# Designing a nanobody against S100-B, one mutant at a time

The target is S100-B from Osmeridae, the smelt family, and the binder is a nanobody, with both chains numbered sequentially.

Target sequence: MTDLENSLATIIDVFHKHAEKEGDKHKLKKSELKDLINDELPNLVGQVKDQATMDSLMESLDSDGDSECDFQEFMTFITMVAVCCHEFFEHHEDE

Starting nanobody: EVQLVESGGGVVQPGGSLRLSCVASRISSPPLVMAWYRQTPGNQRDWLATIMILGFPLYADSVKGRFTVSRDNAKNTVYLQMNSLRPEDTALYYCRDTMTGYWGQGTLVTVSS

Predicted structure:
Amino acid sequence: MTDLENSLATIIDVFHKHAEKEGDKHKLKKSELKDLINDELPNLVGQVKDQATMDSLMESLDSDGDSECDFQEFMTFITMVAVCCHEFFEHHEDE
Amino acid sequence: EVQLVESGGGVVQPGGSLRLSCVASRISSPPLVMAWYRQTPGNQRDWLATIMILGFPLYADSVKGRFTVSRDNAKNTVYLQMNSLRPEDTALYYCRDTMTGYWGQGTLVTVSS
């Protein structure tokens, strides 16, 4: 298993770990996604505290309108974080 | 397809402040990642700041502490508050939807005494 393959497996495992807590074990509720962000991404994203912020995120991710986040929509969220971090690293000349 | 319109540019004296706005025209949802860039003649566009839909802004070292990016998702609008402006901040300022790669047309900021 390469580092990239291990990284993908870890992303998949994190998704399922949080999705299995309640309801449809293949989708994340808004509350499960909020908990995932706060527990798994505290350094890259920080703490999401307010409901309106989560509502906006879910609106932008939820392509099928079911108010839950499937794995494909979760990967869109991961892409968002990755793009933001990559832009910072491309333009950061020191450190 | 997203359409981005910047506004708020103008002429200001050194030490002054301006607030730029970028309105995104979209059918249904706020853009996930928005950024501000600027460009002087003969140079490439310089990245200034990026903000996710969750908030959590990132800044280039050259503007950190002087510029603040924020967003109002209900209005599909991103702001750049520019304080302590200097003549070297004179440029054409663009917003960008980073996920799609689309650019606005820019708004001119001139800092001169």

Every structure and outcome below is a model's prediction; none was measured in a lab.

## 1. A35Y + T98H

Q: True or false: the A35Y + T98H mutant would outperform the starting design in binding the target. In the nanobody, Ala35 (CDR1) only grazes the target's Glu87, while Thr98 (CDR3) packs against the target's Val83.

A: False; it is predicted to underperform by a wide margin. The model can't settle on a reliable placement for the mutant, so there are no new contacts to interpret. Both mutations add a bulky ring, and crowding is a possible reason, but the pair can't be separated. The starting design remains the best so far.

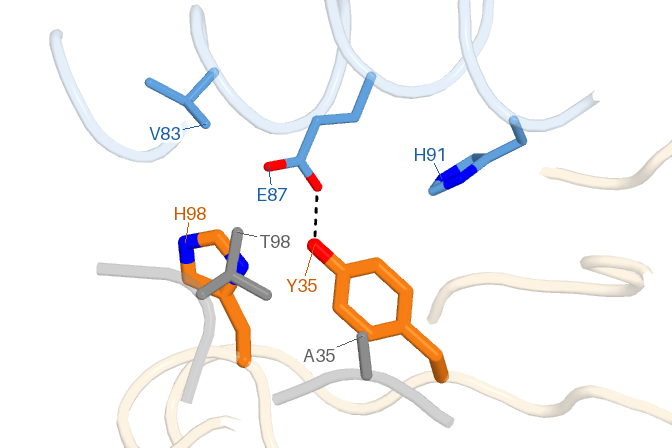
A35Y and T98H near the target's Val83, Glu87 and His91, with old side chains in gray, new ones in orange and target residues in blue. These views use one predicted model apiece and draw its polar contacts as dashes; the text follows the consensus of the predictions, so the two can differ.

## 2. T50N

Q: Is the T50N mutant predicted to be the better binder here? Thr50, in the nanobody's CDR2, packs on the target's Cys84 and hydrogen-bonds to its Glu87.

A: Yes, predicted better. Asn50 keeps both contacts and adds a side-chain hydrogen bond to the backbone of Cys84. Elsewhere, the binder's Leu54 loses its packing on Met80. The likely gain is asparagine's amide, which has more hydrogen-bonding capacity than threonine's hydroxyl. T50N is carried forward.

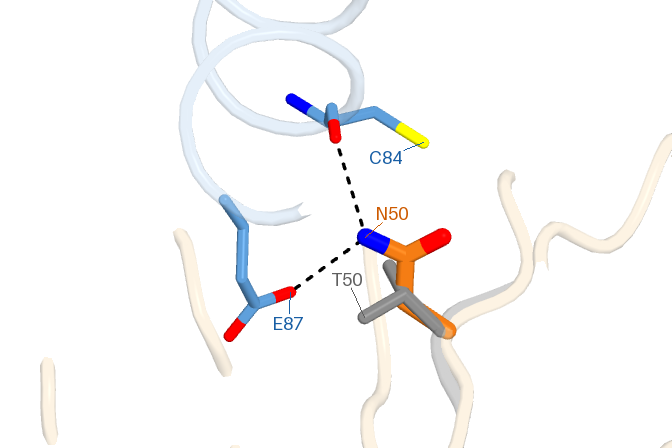
T50N beside the target's Cys84 and Glu87.

## 3. L32N

Q: What happens to binding if we go with L32N? The nanobody's Leu32, in CDR1, packs on the target's Ser60 and Met80.

A: Binding is predicted to get much weaker. Asn32 hydrogen-bonds to Ser60 and still packs on Met80, and the binder's Met52 picks up Phe77. But neighboring Ser29 loses Glu59 and Ser60, and Pro30 loses its backbone hydrogen bond to Ser60. A polar side chain is probably a poor substitute for a greasy one beside Met80. The mutation is dropped.

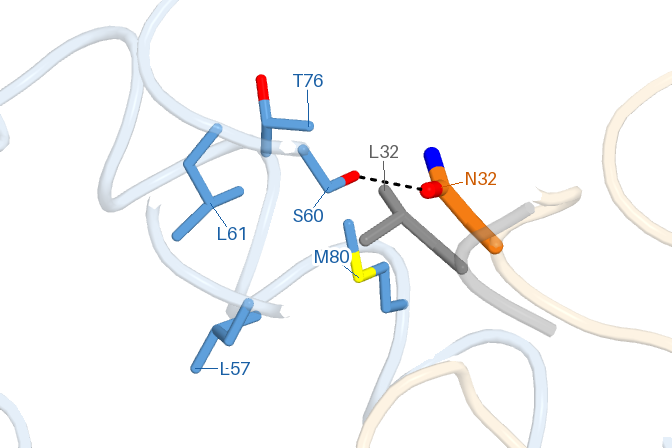
L32N near the target's Leu57, Ser60, Leu61, Thr76 and Met80.

## 4. F56S + T98Y

Q: Is this nanobody a worse binder after F56S + T98Y than the best design so far? Phe56 (CDR2) packs on the target's Val45, Gly46 and Val48; Thr98 (CDR3) packs on its Val83.

A: Yes, it is predicted to bind worse. Ser56 hydrogen-bonds to the backbone of Val45 but no longer reaches Gly46 or Val48. Tyr98 packs on Val83 and Glu87, yet the binder's Trp47 and Asn50 both lose their hydrogen bonds to Glu87. Leu54 gains Val45 and Phe77, while Met99 loses Met80. Serine's small size may cost packing, but tyrosine could be equally to blame. Neither mutation is kept.

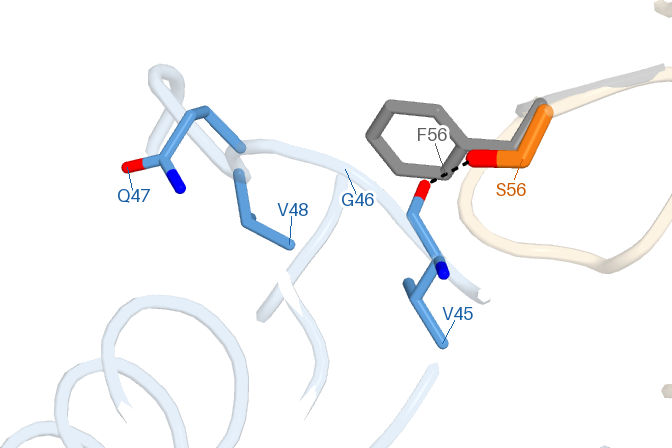
F56S near the target's Val45, Gly46, Gln47 and Val48.

## 5. Y59D

Q: State whether Y59D is favourable or unfavourable for binding. Tyr59, in the nanobody's CDR2, makes only slight contact with the target's Phe88 and His92.

A: Neither; the prediction looks neutral. Asp59 has only a glancing contact with Phe88. The binder's Leu54 gains packing on Met80 while its Met99 loses Val83. A side chain that contributes so little probably has little to lose. The best design so far stays as it was.

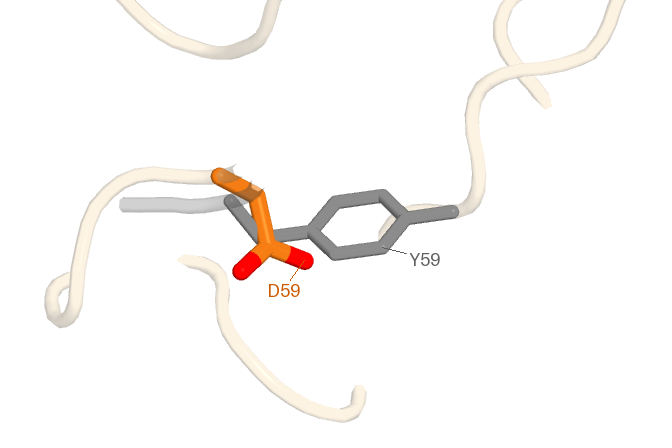
Y59D, at a position with no target residue close enough to be drawn.

## 6. P30S + P57A

Q: Might the P30S + P57A mutant be expected to bind the target more poorly? Pro30 (CDR1) makes a backbone hydrogen bond to the target's Ser60. Pro57 (CDR2) has no steady contact with the target.

A: No; it should bind better, according to the model. Ser30 keeps the backbone hydrogen bond, and Ala57 still touches nothing steadily. The binder's Leu54 gains Val45, while Phe56 gains Leu44 but gives up Gly46 and Val48. These contacts don't clearly explain the improvement, and nothing says which mutation matters more. Both are carried forward.

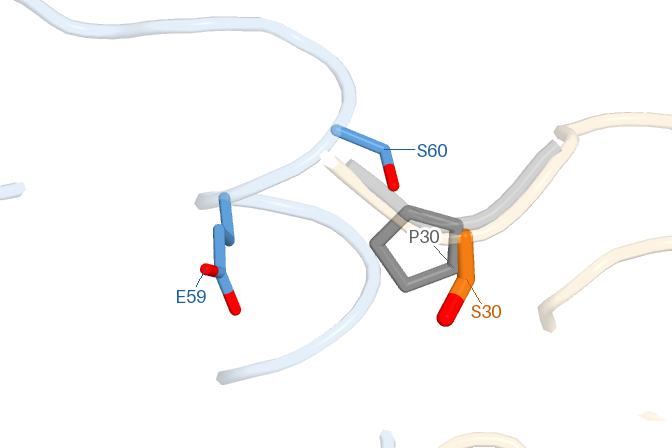
P30S near the target's Glu59 and Ser60.

## 7. N50D + L58T

Q: True or false: the N50D + L58T mutant would outperform the best design so far in binding the target. Asn50 hydrogen-bonds to the backbone of the target's Cys84 and to Glu87. Leu58, also in CDR2, packs on Cys84 and Phe88.

A: False; it is predicted to fall far short. Asp50 packs on Glu87 but puts a second negative charge beside it, and Thr58 only brushes Phe88. The binder's Trp47 and Thr98 lose their hydrogen bonds to Glu87, and Met99 loses Val83, though Trp47 gains His92. Repulsion between like charges is a likely contributor, but the smaller Thr58 may share the blame. Both mutations are dropped.

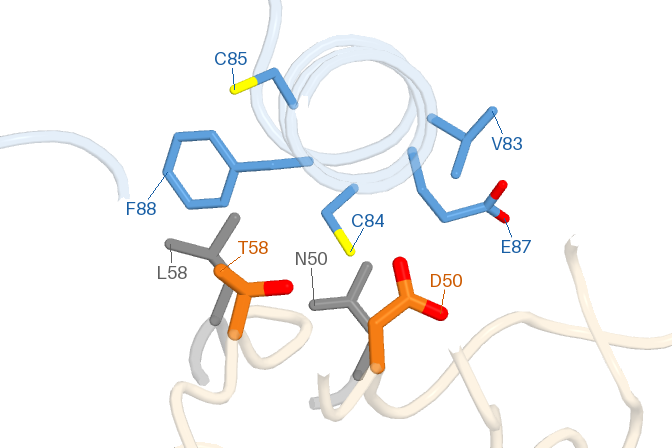
N50D and L58T near the target's Val83, Cys84, Cys85, Glu87 and Phe88.

## 8. V33L

Q: Is the V33L mutant predicted to be the better binder here? Val33, in the nanobody's CDR1, packs on the target's Met80 and Cys84.

A: Yes, predicted better. Leu33 keeps Cys84 and exchanges Met80 for Val83. The binder's Thr98 and Met99 both lose their packing on Val83. Leucine is larger than valine and just as greasy, which may suit this patch, although the contacts are traded more than added. V33L is carried forward.

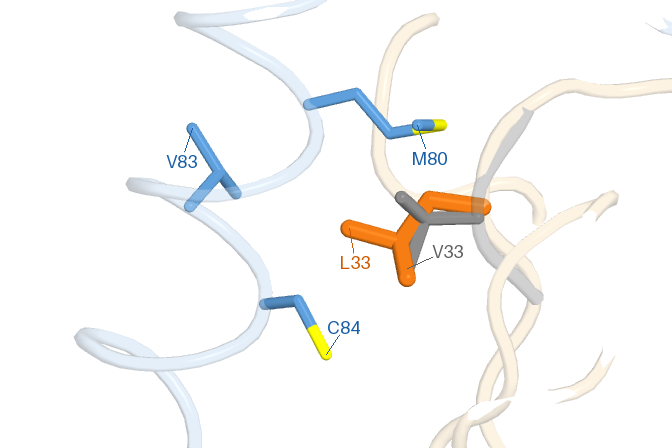
V33L near the target's Met80, Val83 and Cys84.

## 9. S28Y

Q: What happens to binding if we go with S28Y? Ser28, in the nanobody's CDR1, just touches the target's Glu59.

A: Nothing much; binding is predicted to be roughly unchanged. Tyr28 touches Glu59 just as lightly, so the larger aromatic side chain seems to find nothing useful to pack against. The best design so far keeps Ser28.

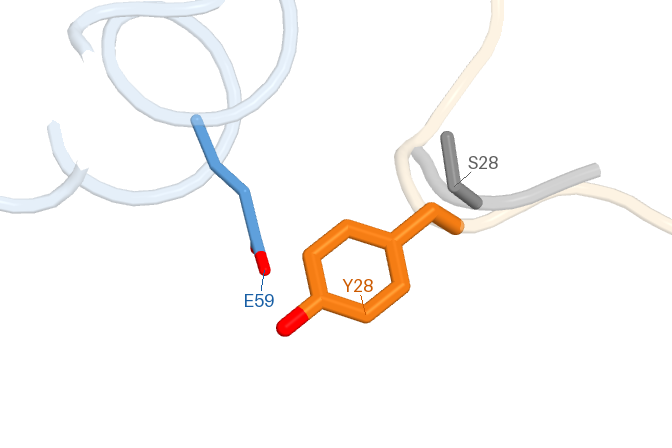
S28Y near the target's Glu59.

## 10. M52Y

Q: Is this nanobody a worse binder after M52Y than the best design so far? Met52, in CDR2, packs on the target's Val45, Met80, Val81 and Cys84.

A: Yes, it is predicted to bind far worse. The model no longer finds a dependable placement, so Tyr52's contacts can't be read. A rigid aromatic ring may not fit where flexible methionine did. Met52 stays.

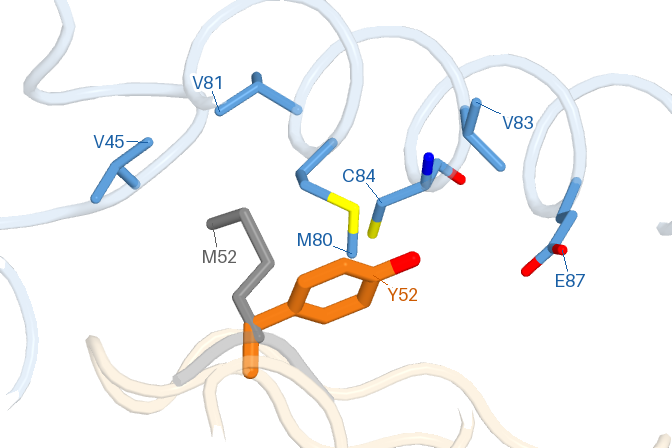
M52Y near the target's Val45, Met80, Val81, Val83, Cys84 and Glu87.

## 11. S28L

Q: State whether S28L is favourable or unfavourable for binding. Ser28 is still at the edge, with a faint contact to the target's Glu59.

A: Neither; the model calls it neutral. Leu28 has the same faint contact, and the binder's Thr98 gains packing on Glu87. A greasy side chain probably gains little with no greasy partner in reach. Ser28 stays.

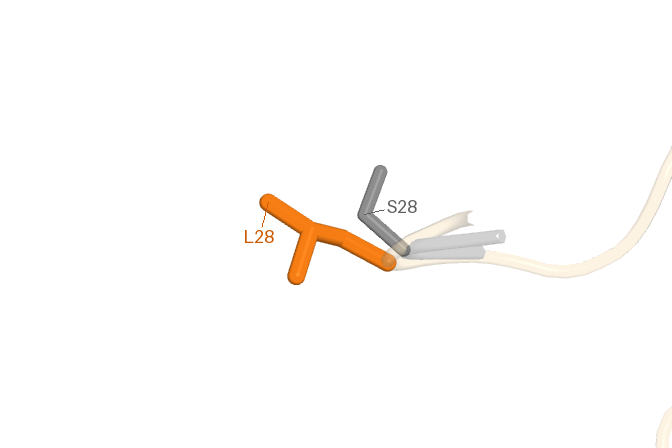
S28L, with no target residue close enough to be drawn.

## 12. A57P + T98I

Q: Might the A57P + T98I mutant be expected to bind the target more poorly? Ala57 has no steady contact with the target, and A57P restores the starting design's proline. Thr98 hydrogen-bonds to the target's Glu87.

A: Yes, much poorer binding is expected. Pro57 still makes no steady contact, while Ile98 merely skims Val83. The hydrogen bonds to Glu87 from Thr98, Trp47 and Asn50 all disappear. Isoleucine's side chain can't hydrogen-bond, which probably hurts beside Glu87, but a part played by A57P can't be excluded. Neither is kept.

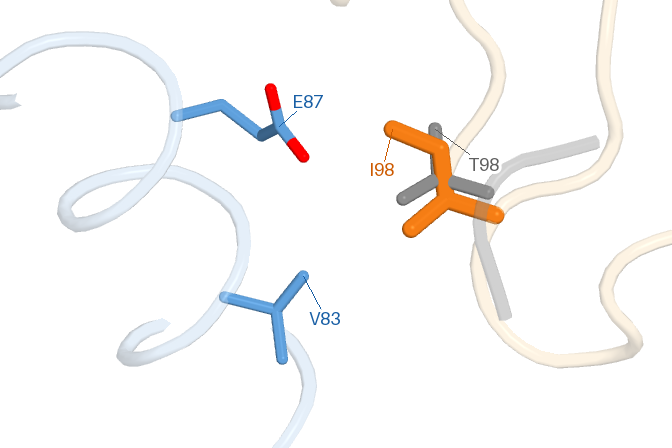
T98I near the target's Val83 and Glu87.

## 13. M52D

Q: True or false: the M52D mutant would outperform the best design so far in binding the target. Met52 packs on the target's Val45, Met80, Val81 and Cys84.

A: False; it is predicted to underperform. Asp52 packs only on Met80. A short, charged side chain is likely a poor match for such a greasy surface. Met52 stays again.

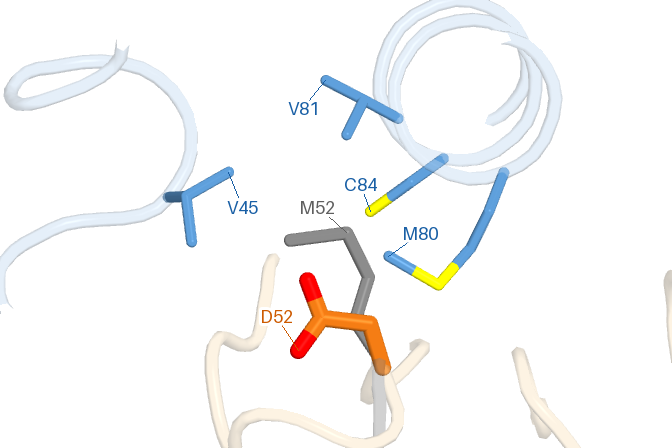
M52D near the target's Val45, Met80, Val81 and Cys84.

## 14. I53R

Q: Is the I53R mutant predicted to be the better binder here? Ile53, in the nanobody's CDR2, packs on the target's Ser56, Leu57 and Met80.

A: No, predicted much worse. The model can't place this mutant with any confidence, so Arg53 has no contacts to report. Putting a long, charged side chain where a compact greasy one sat is the probable problem. Ile53 stays.

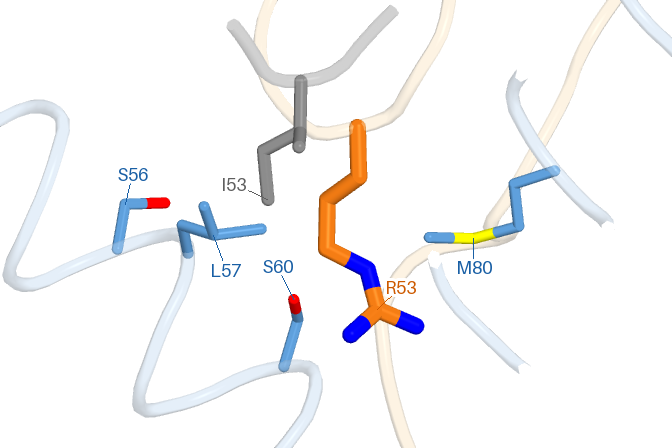
I53R near the target's Ser56, Leu57, Ser60 and Met80.

## 15. L58Y + T98S

Q: What happens to binding if we go with L58Y + T98S? Leu58 (CDR2) packs on the target's Cys84 and Phe88, and Thr98 (CDR3) hydrogen-bonds to its Glu87.

A: It is predicted to improve. Tyr58 keeps both packing partners and adds a side-chain hydrogen bond to the backbone of Leu44. Ser98 preserves the bond to Glu87. The binder's Phe56 gains Gly46 and Gln47 but loses Leu44, and Leu54 loses Val45. Tyrosine can both pack and hydrogen-bond, which may help, though the two mutations are not separated here. Both are carried forward.

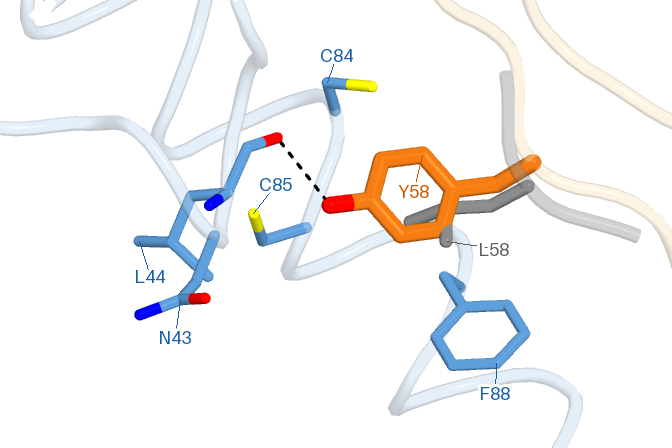
L58Y near the target's Asn43, Leu44, Cys84, Cys85 and Phe88.

## 16. Y58V

Q: Is this nanobody a worse binder after Y58V than the best design so far? Tyr58 hydrogen-bonds to the backbone of the target's Leu44 and packs on Cys84 and Phe88.

A: Yes, it is predicted to bind worse. Val58 packs only on Phe88. The binder's Phe56 loses Gly46 and Gln47 but regains Leu44, and Leu54 regains Val45. Valine is smaller and has no hydroxyl, so it likely can't replace what tyrosine does here. Tyr58 stays.

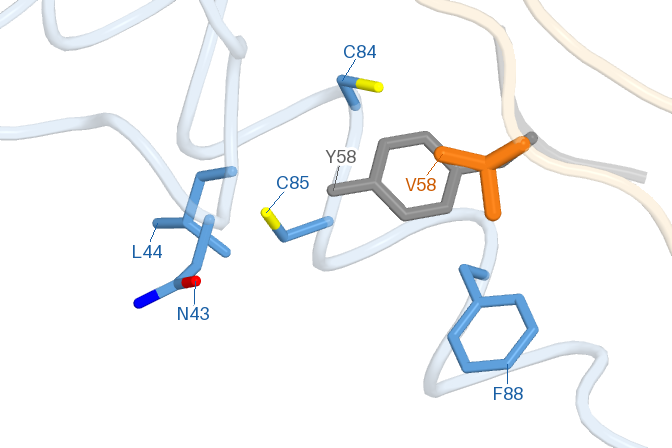
Y58V near the target's Asn43, Leu44, Cys84, Cys85 and Phe88.

## The best design overall

The best design is the L58Y + T98S mutant, which also carries T50N, P30S, P57A and V33L. It is predicted to bind far better than the starting nanobody.

Final nanobody: EVQLVESGGGVVQPGGSLRLSCVASRISSSPLLMAWYRQTPGNQRDWLANIMILGFAYYADSVKGRFTVSRDNAKNTVYLQMNSLRPEDTALYYCRDSMTGYWGQGTLVTVSS

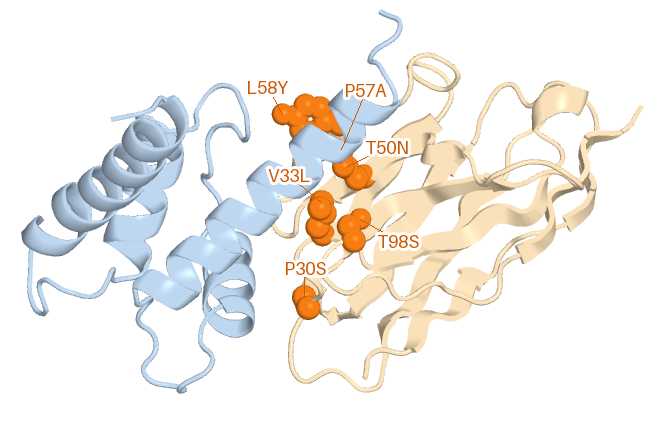
The whole final complex, with the target in pale blue, the nanobody in pale orange and the side chains that differ from the start as orange spheres.

## What S100-B wants from a binder

The predictions favor a greasy core with a few well-placed polar groups. Nanobody positions 32, 33, 52 and 53 face a surface that includes the target's Leu57, Met80 and Cys84. Leucine suits 32 and 33, methionine 52 and isoleucine 53. Polar or charged replacements at 32, 52 and 53 are all predicted to hurt, and so is a tyrosine at 52.

Around the target's Glu87, the predictions favor neutral side chains that can hydrogen-bond. Asparagine beats threonine at 50, while aspartate there fares badly, if only in company with L58T. At 98, small hydroxyl residues, threonine or serine, appear in every leading design; histidine, tyrosine and isoleucine appear only in weaker mutants, always alongside another mutation.

Position 58 favors tyrosine, clearly over valine and less certainly over leucine, because L58Y arrived with T98S. Phenylalanine at 56 looks worth keeping, though its one replacement was also paired.

Positions 28 and 59 sit at the edge, and the mutations tried there change little. The predictions favor spending effort on the core instead, and avoiding negative charge near Glu87, charge against the greasy patch, and bulk where the fit is already close.